# Side-chain changes in a minibinder against 4-carboxymuconolactone decarboxylase

A surface of charged side chains and exposed backbone is difficult to bind, because every polar group that gives up water needs a well-placed partner in return. This largely helical site on 4-carboxymuconolactone decarboxylase, from the Terrabacteria group, poses that problem and offers little hydrophobic surface in compensation.

Target sequence: MTDRYARGSRQLAELGGSVVHDALDTFHDVAPDLKRLIVEFAYGDMYTRPALSPEQRQLATIATLTAIGGCEPQLEIHVELGLNVGLAPGEIVETVMHAASYVGFPRVLNAMGVVRKVFAERGVLPGVGGAVGGAGVVAGPGVVPGPRAGVG

Starting binder: GEEEVKEAARGLRYGGNDKLEDAYERLKSGELSGEEYLAALDSLQAEFDASAREFAASVLRSSGSTQASERLLARLRAWFASQKQIMINQGARQ

In silico complex, binder last:
């Protein structure tokens, strides 16, 4: 690989990452090389390392941003990317829930607000009175028990 | 086995995202009109469906399980439909 940016851009395309490009483009006027650095390092260098799948990396990122706190815009993007790569909504919820033992409820509540917002926008909130099912093996997003599917 | 099936399904999803993202970049650049973009998304859905059916048939041959194959196909189809709708919504903001 002779071009870290090209590698990172290909990785982002596989993640459904146009939302990342669009978000980073807003800073071009004040920090023209910020997007390049993020695309090269996070997506070109780190996401391409073989020991974790991109899905596993999304879970790790969601947990880390929950723990840091104050990263709600970045968390929103990564919840979206998680759904784009095929994570079940329940896996994302459980990742945030899991953090409570380590970072406390204020950070979990802030993160869960972001998760709920994205799920509402994507139409994957559980139906009225329904619980999130689908903790099973995910071969694709079709196992997501969401409000549009009405599956419980 | 099961891990190989998961990895192959992941590859299909990543390939699907890659193609949808390319169509979106071509819309943003002006290479595609809004109507051409929507037609491209429909064409990509048909292409993905064919790939998903071929993959599901491969799983049926190796596992002998009609149920596993049918569930896999349904999940892949539902996933792509969801991604396509997101890309439709994003394109409408352009």
């Amino acid at each position: 690989m002779t071009d870290r940016y090209a590698r990172g851009s290909r990785q982002l395309a596989e993640l459904g990452g146009s939302v990342v490009h669009d978000a980073l483009d807003t800073f071009h006027d004040v920090a023209p090389d910020l997007k390049r650095l993020i695309v090269e390092f996070a997506y070109g260098d780190m996401y391409t390392r073989p020991a974790l799948s991109p899905e596993q990396r999304q879970l790790a990122t969601i947990a880390t941003l929950t723990a840091i706190g104050g990263c709600e815009p970045q968390l929103e993007i990564h919840v979206e990317l998680g759904l784009n790569v095929g994570l079940a909504p329940g896996e994302i919820v459980e990742t945030v829930m899991h953090a409570a033992s380590y970072v406390g409820f204020p950070r979990v509540l802030n993160a869960m607000g972001v998760v709920r917002k994205v799920f509402a926008e994507r139409g994957v909130l559980p139906g009225v009175g329904g619980a999130v099912g689908g903790a099973g093996v995910v071969a694709g997003p079709g196992v997501v028990p969401g409000p549009r599917a009405g599956v419980g | 086995g099961e891990e190989e099936v998961k990895e192959a399904a992941r590859g299909l999803r990543y390939g699907g995202n890659d193609k949808l993202e390319d169509a979106y970049e071509r819309l943003k650049s002006g290479e595609l009109s809004g109507e051409e973009y929507l037609a491209a998304l429909d064409s990509l859905q048909a292409e993905f469906d064919a790939s998903a059916r071929e993959f599901a048939a491969s799983v049926l041959r190796s596992s002998g399980s009609t149920q596993a194959s049918e569930r896999l196909l349904a999940r892949l189809r539902a996933w792509f439909a969801s991604q396509k709708q997101i890309m439709i919504n994003q394109g409408a903001r352009q």

All structures and binding outcomes here are computational predictions, not measurements.

The 94-residue binder engages through its first and third helices. Helix 1 reaches from target Glu55, across the region around Gly16, to Asp22, while helix 3 meets target Asn84 and Arg122. Each variant is built on and compared with the incumbent, the best design so far.

## Lys6Phe and Trp79Val

Combining Lys6Phe in helix 1 with Trp79Val in helix 3 has a strongly negative predicted effect. Binder Lys6 has no persistent contact, whereas Trp79 hydrogen-bonds to the backbone of target Asn84 and rests against Pro141. Valine's side chain cannot supply that bond, a plausible cause, but the variant has no reliable modelled placement and neither change is isolated.

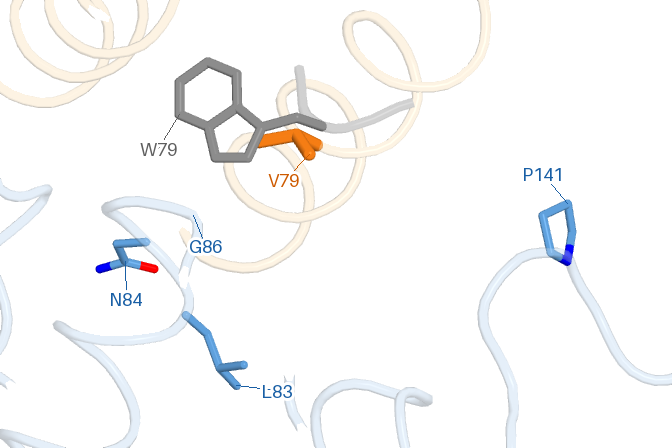
Trp79Val is shown near target Leu83, Asn84 and Pro141, with the old side chain gray, the new one orange and target residues blue. These views use one predicted model apiece and draw its polar contacts as dashes; the text goes by what most predictions agree on, which may be fewer bonds.

## Gly1Ser and Arg75Thr

With Gly1Ser at the amino terminus and Arg75Thr in helix 3, predicted affinity is higher, and the pair is carried forward. Neither position holds a steady contact before or after. The binder shifts on the target, but the contacts do not explain the gain.

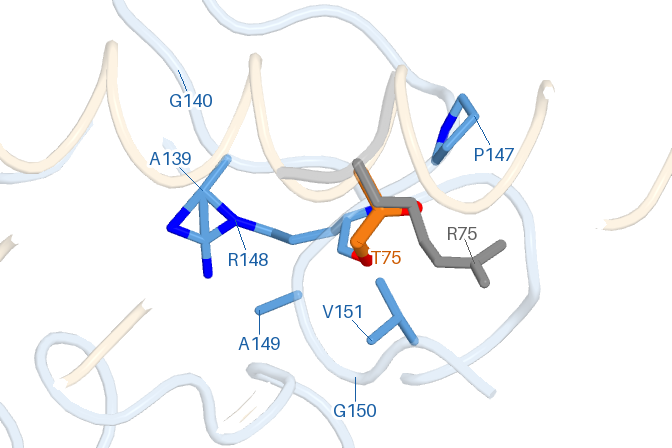
Arg75Thr is shown with target Ala139, Gly140 and Pro147 through Val151.

## Ser82Ala

Ser82Ala in helix 3 lowers predicted affinity. Serine grazes target Arg122, while alanine makes no lasting contact. The hydroxyl may offer a useful polar partner to the arginine, and serine stays.

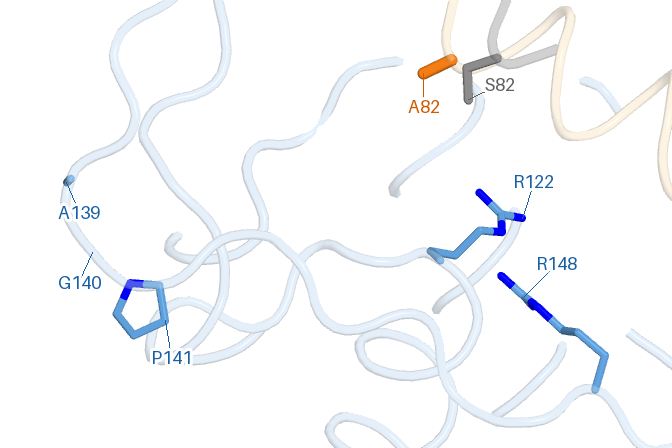
Ser82Ala is shown with target Arg122, Pro141 and Arg148.

## Tyr24Phe

The predicted effect of Tyr24Phe in helix 1 is strongly negative. Tyrosine lies against target Ser18 and hydrogen-bonds to Asp22, whereas the variant cannot be placed with confidence. Since phenylalanine keeps the ring and lacks only the hydroxyl, the bond to the carboxylate appears important.

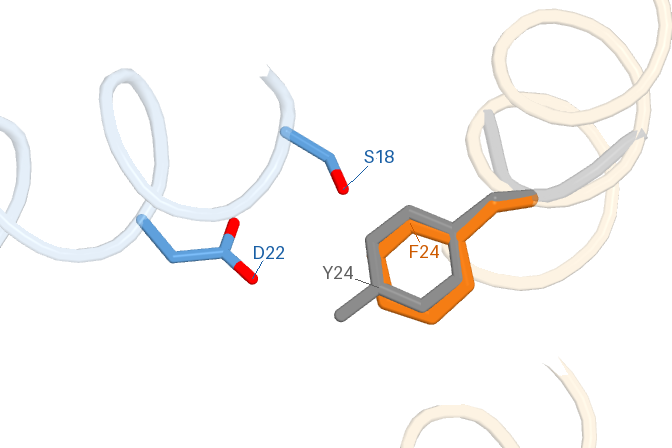
Tyr24Phe is overlaid on the earlier design's pose beside target Ser18 and Asp22.

## Asn17Lys and Thr75Asp

Asn17Lys in helix 1 and Thr75Asp in helix 3 together give much lower predicted affinity. Binder Asn17 hydrogen-bonds to the backbone of target Glu14 and Asn84 and nestles against Glu14 and Gly16; binder Thr75 has no regular partner. No convincing complex emerges. Lysine probably cannot reproduce the short amide's bridge, although the new aspartate may also contribute.

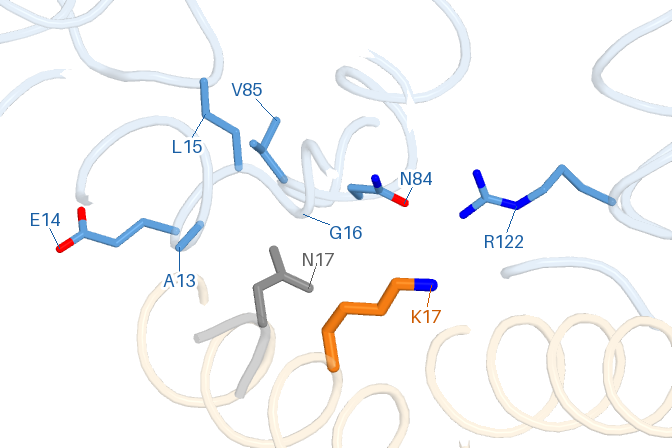
Asn17Lys is shown among target Glu14, Gly16, Asn84 and Arg122.

## Asn17Leu

For Asn17Leu alone, predicted affinity is far lower, and the binding geometry becomes uncertain. Leucine resembles asparagine in size, but its side chain cannot hydrogen-bond to the backbone of target Glu14 or Asn84. This suggests that the position needs polarity as well as fit.

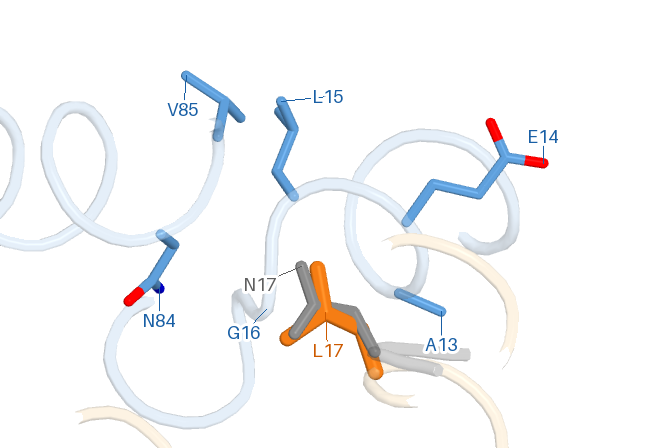
Asn17Leu is shown with target Glu14, Gly16 and Asn84.

## Asp18Val

Asp18Val in helix 1 has a positive predicted effect and joins the incumbent. Aspartate only brushes target Ala13, whereas valine packs against Ala13 and Glu14. The binder also shifts, bringing its Trp79 against target Asn84. Better packing and the removal of a negative charge beside a glutamate are both plausible contributors.

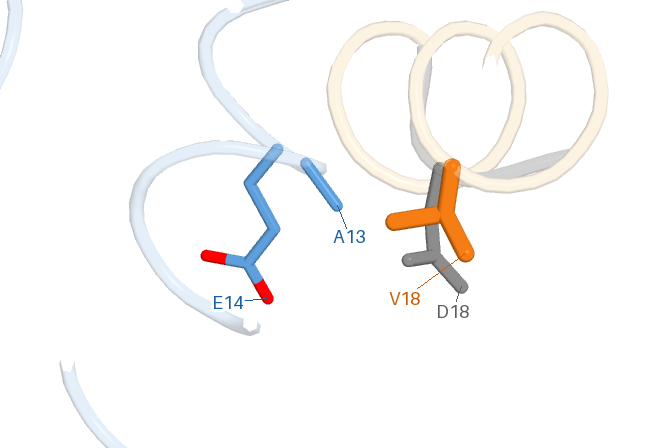
Asp18Val is shown beside target Ala13 and Glu14.

## Arg13Lys

Predicted affinity is lower with Arg13Lys in helix 1. Arginine forms a salt bridge with target Glu55, hydrogen-bonds to the Val85 backbone and lies against Gly86. Lysine merely skims Val85 and Gly86. Positive charge alone seems insufficient without the reach and multiple donors of the guanidinium group.

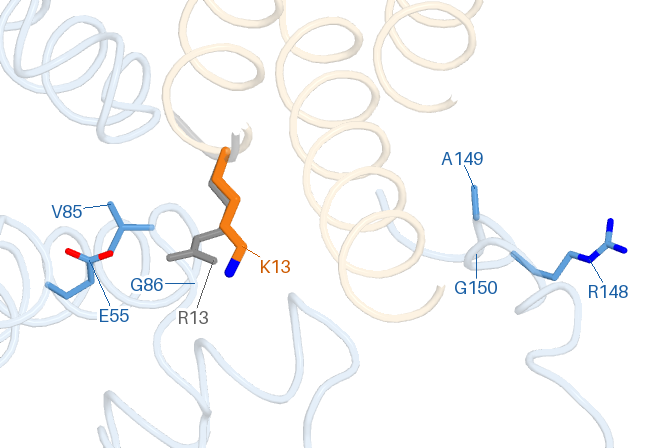
Arg13Lys is shown with target Glu55, Val85 and Gly86.

## Gln83Tyr

Gln83Tyr in helix 3 lowers predicted affinity sharply. Glutamine hydrogen-bonds to target Asn84 and Arg122; tyrosine presses against them without those bonds. The binder shifts, and its Ser82 settles against target Arg122. A bulky, rigid ring may fit this polar junction poorly, so the lost bonds need not be the main cause.

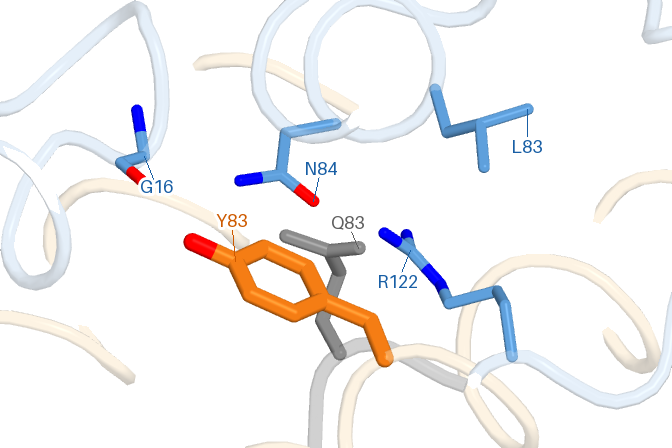
Gln83Tyr is shown among target Gly16, Leu83, Asn84 and Arg122.

## Ala78Gln and Gln83Lys

Ala78Gln and Gln83Lys, both in helix 3, leave predicted affinity about the same, so the incumbent stands. Position 78 loses a faint contact with target Gly136 and Val137. Lysine lies along target Asn84 and Arg122 and hydrogen-bonds to the Gly16 backbone instead. Binder Ser82 and Ile86 gain packing against target Arg122 and Glu121, respectively, while binder Glu21 loses it with target Ala13. These exchanges may cancel.

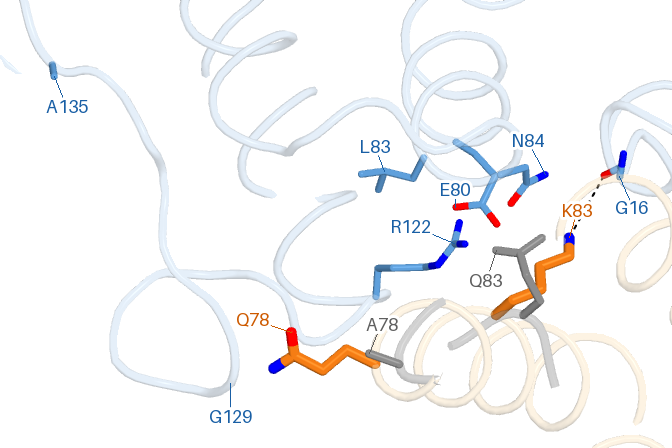
Gln83Lys and Ala78Gln are shown with target Gly16, Asn84, Arg122 and Ala135.

## Gln83Arg and Ile86Ser

For Gln83Arg with Ile86Ser, also in helix 3, the predicted effect is positive, and both are kept. Arginine retains packing and hydrogen bonding with target Asn84, but gives up the bond to Arg122 and places a like charge near it. Serine, like isoleucine, contacts that target arginine. In the shifted complex, binder Ser82 gains a backbone hydrogen bond to target Arg122, and binder Asn89 bonds to the backbone of target Glu121. These gains may outweigh the repulsion, though neither change can be credited alone.

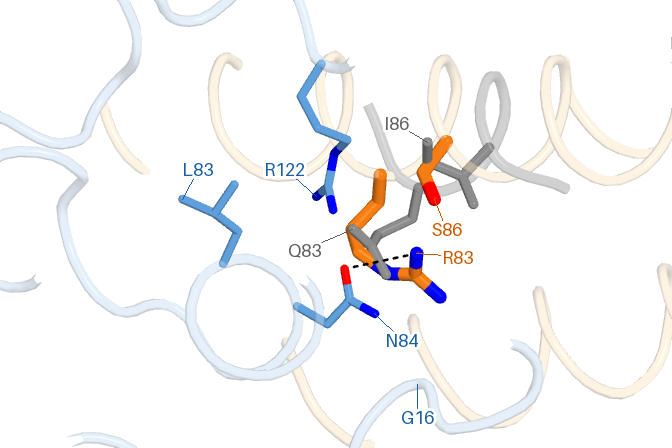
Gln83Arg and Ile86Ser are shown with target Gly16, Leu83, Asn84 and Arg122.

## Arg71Ile

Arg71Ile in helix 3 has an essentially neutral predicted effect and is not adopted. Neither side chain engages the target consistently, which fits the outcome.

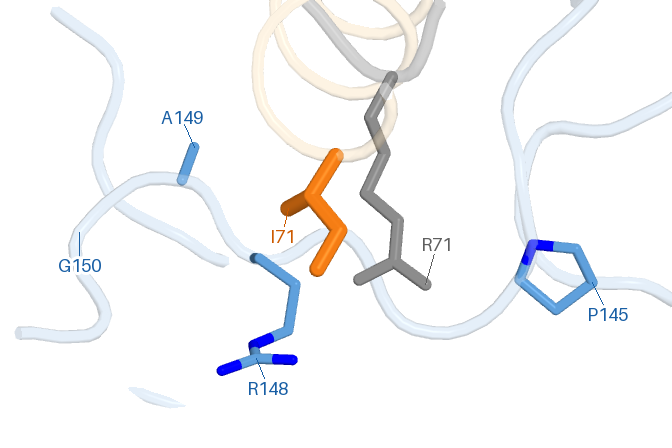
Arg71Ile is shown with target Pro145 and Arg148 through Gly150.

## Tyr14Gln

Predicted affinity is higher with Tyr14Gln in helix 1, making this variant the incumbent. Tyrosine contacts target Glu14 and Pro54 and hydrogen-bonds to Glu55. Glutamine keeps only the Glu14 contact, but binder Arg10 now rests against target Pro54. The smaller side chain may leave that arginine room to settle.

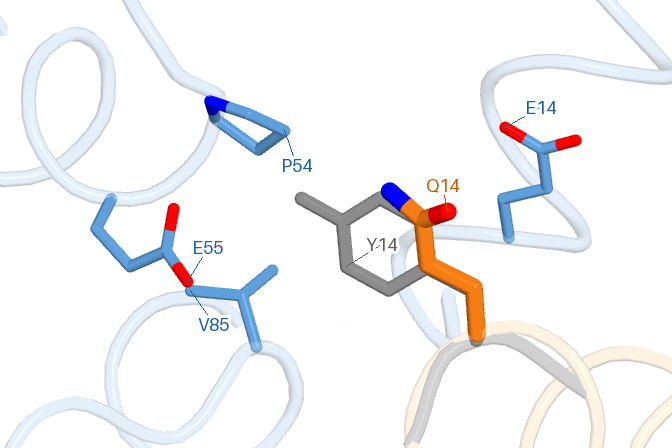
Tyr14Gln is shown with target Glu14, Pro54, Glu55 and Val85.

## Arg13Glu and Arg83Phe

Together, Arg13Glu in helix 1 and Arg83Phe in helix 3 have a large negative predicted effect and yield no dependable complex. Glutamate would repel target Glu55 where arginine forms a salt bridge, and phenylalanine puts a ring where arginine bonds to target Asn84. Both echo earlier losses, but their shares cannot be separated.

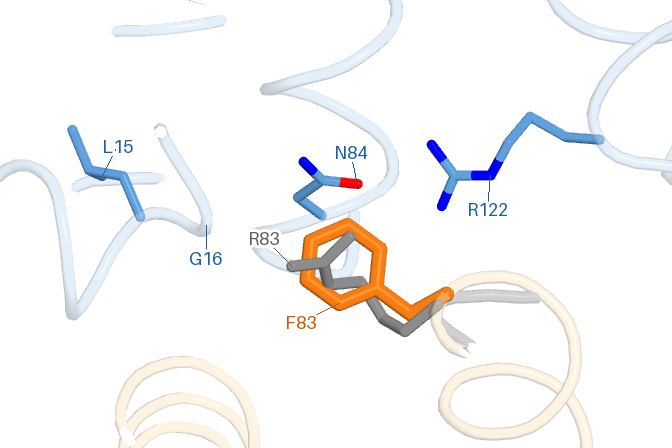
Arg83Phe is overlaid on the earlier design's pose near target Gly16, Asn84 and Arg122.

## Val18Leu and Arg83Gly

With Val18Leu in helix 1 and Arg83Gly in helix 3, predicted affinity is roughly unchanged, and the incumbent remains. Leucine preserves packing against target Ala13 and Glu14. Glycine gives up target Asn84 and scarcely reaches Arg122. Binder Gln85 gains contact with target Arg122 and binder Ser86 bonds to target Glu80, while binder Arg10 loses packing against target Glu55. New contacts and relief of charge repulsion may offset the losses.

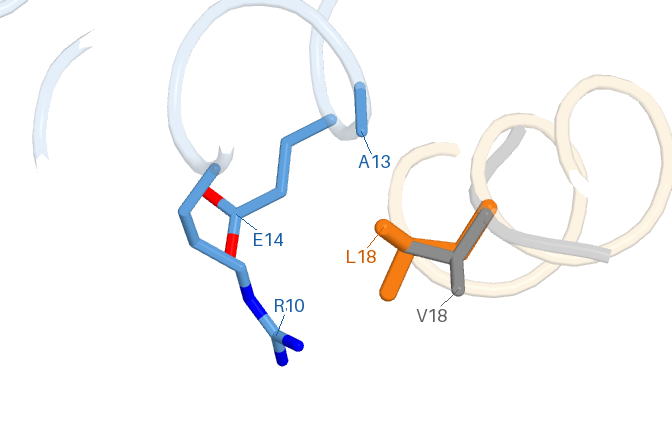
Val18Leu is shown near target Arg10, Ala13 and Glu14, with the old binder overlaid on the new pose.

## The combined changes

The best design carries Gly1Ser, Tyr14Gln, Asp18Val, Arg75Thr, Gln83Arg and Ile86Ser. Its predicted affinity is far higher than that of the start, and its interface is modelled with confidence.

Final binder: SEEEVKEAARGLRQGGNVKLEDAYERLKSGELSGEEYLAALDSLQAEFDASAREFAASVLRSSGSTQASERLLATLRAWFASRKQSMINQGARQ

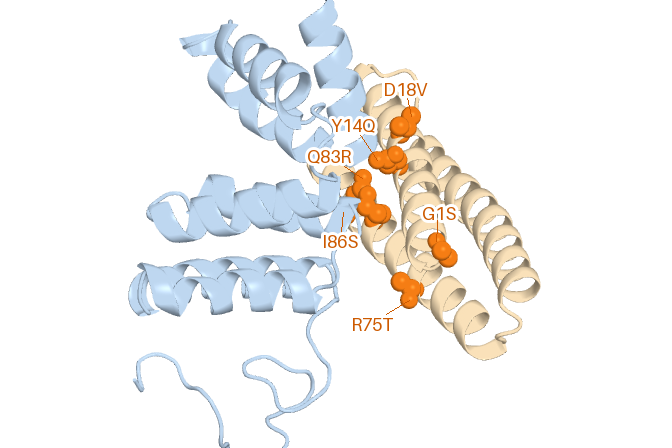
The final complex is shown with the target pale blue, the binder pale orange and side chains that differ from the start as orange spheres.

## What the predictions favor

On binder helix 1, the predictions favor precisely matched polar groups: Arg13 for target Glu55 and the Val85 backbone, Asn17 for the backbone of target Glu14 and Asn84, and the Tyr24 hydroxyl for target Asp22. They prefer an aliphatic residue to aspartate at position 18, and glutamine to tyrosine at 14. Binder Arg10, Glu21 and Lys28 add polar contacts, although no variant tests them.

On helix 3, the favored arrangement sets Trp79 against the backbone of target Leu83 and Asn84, Ser82 against target Arg122, and Arg83 alongside Ser86. The evidence for Trp79 and for the Arg83–Ser86 pairing comes only from combined changes. Position 83 accommodates flexible polar residues, or even glycine, in the combinations tried.

The predictions argue against aromatic rings at 83, lysine and probably acids at 13, replacing the amide at 17, and removing the hydroxyl at 24 or 82.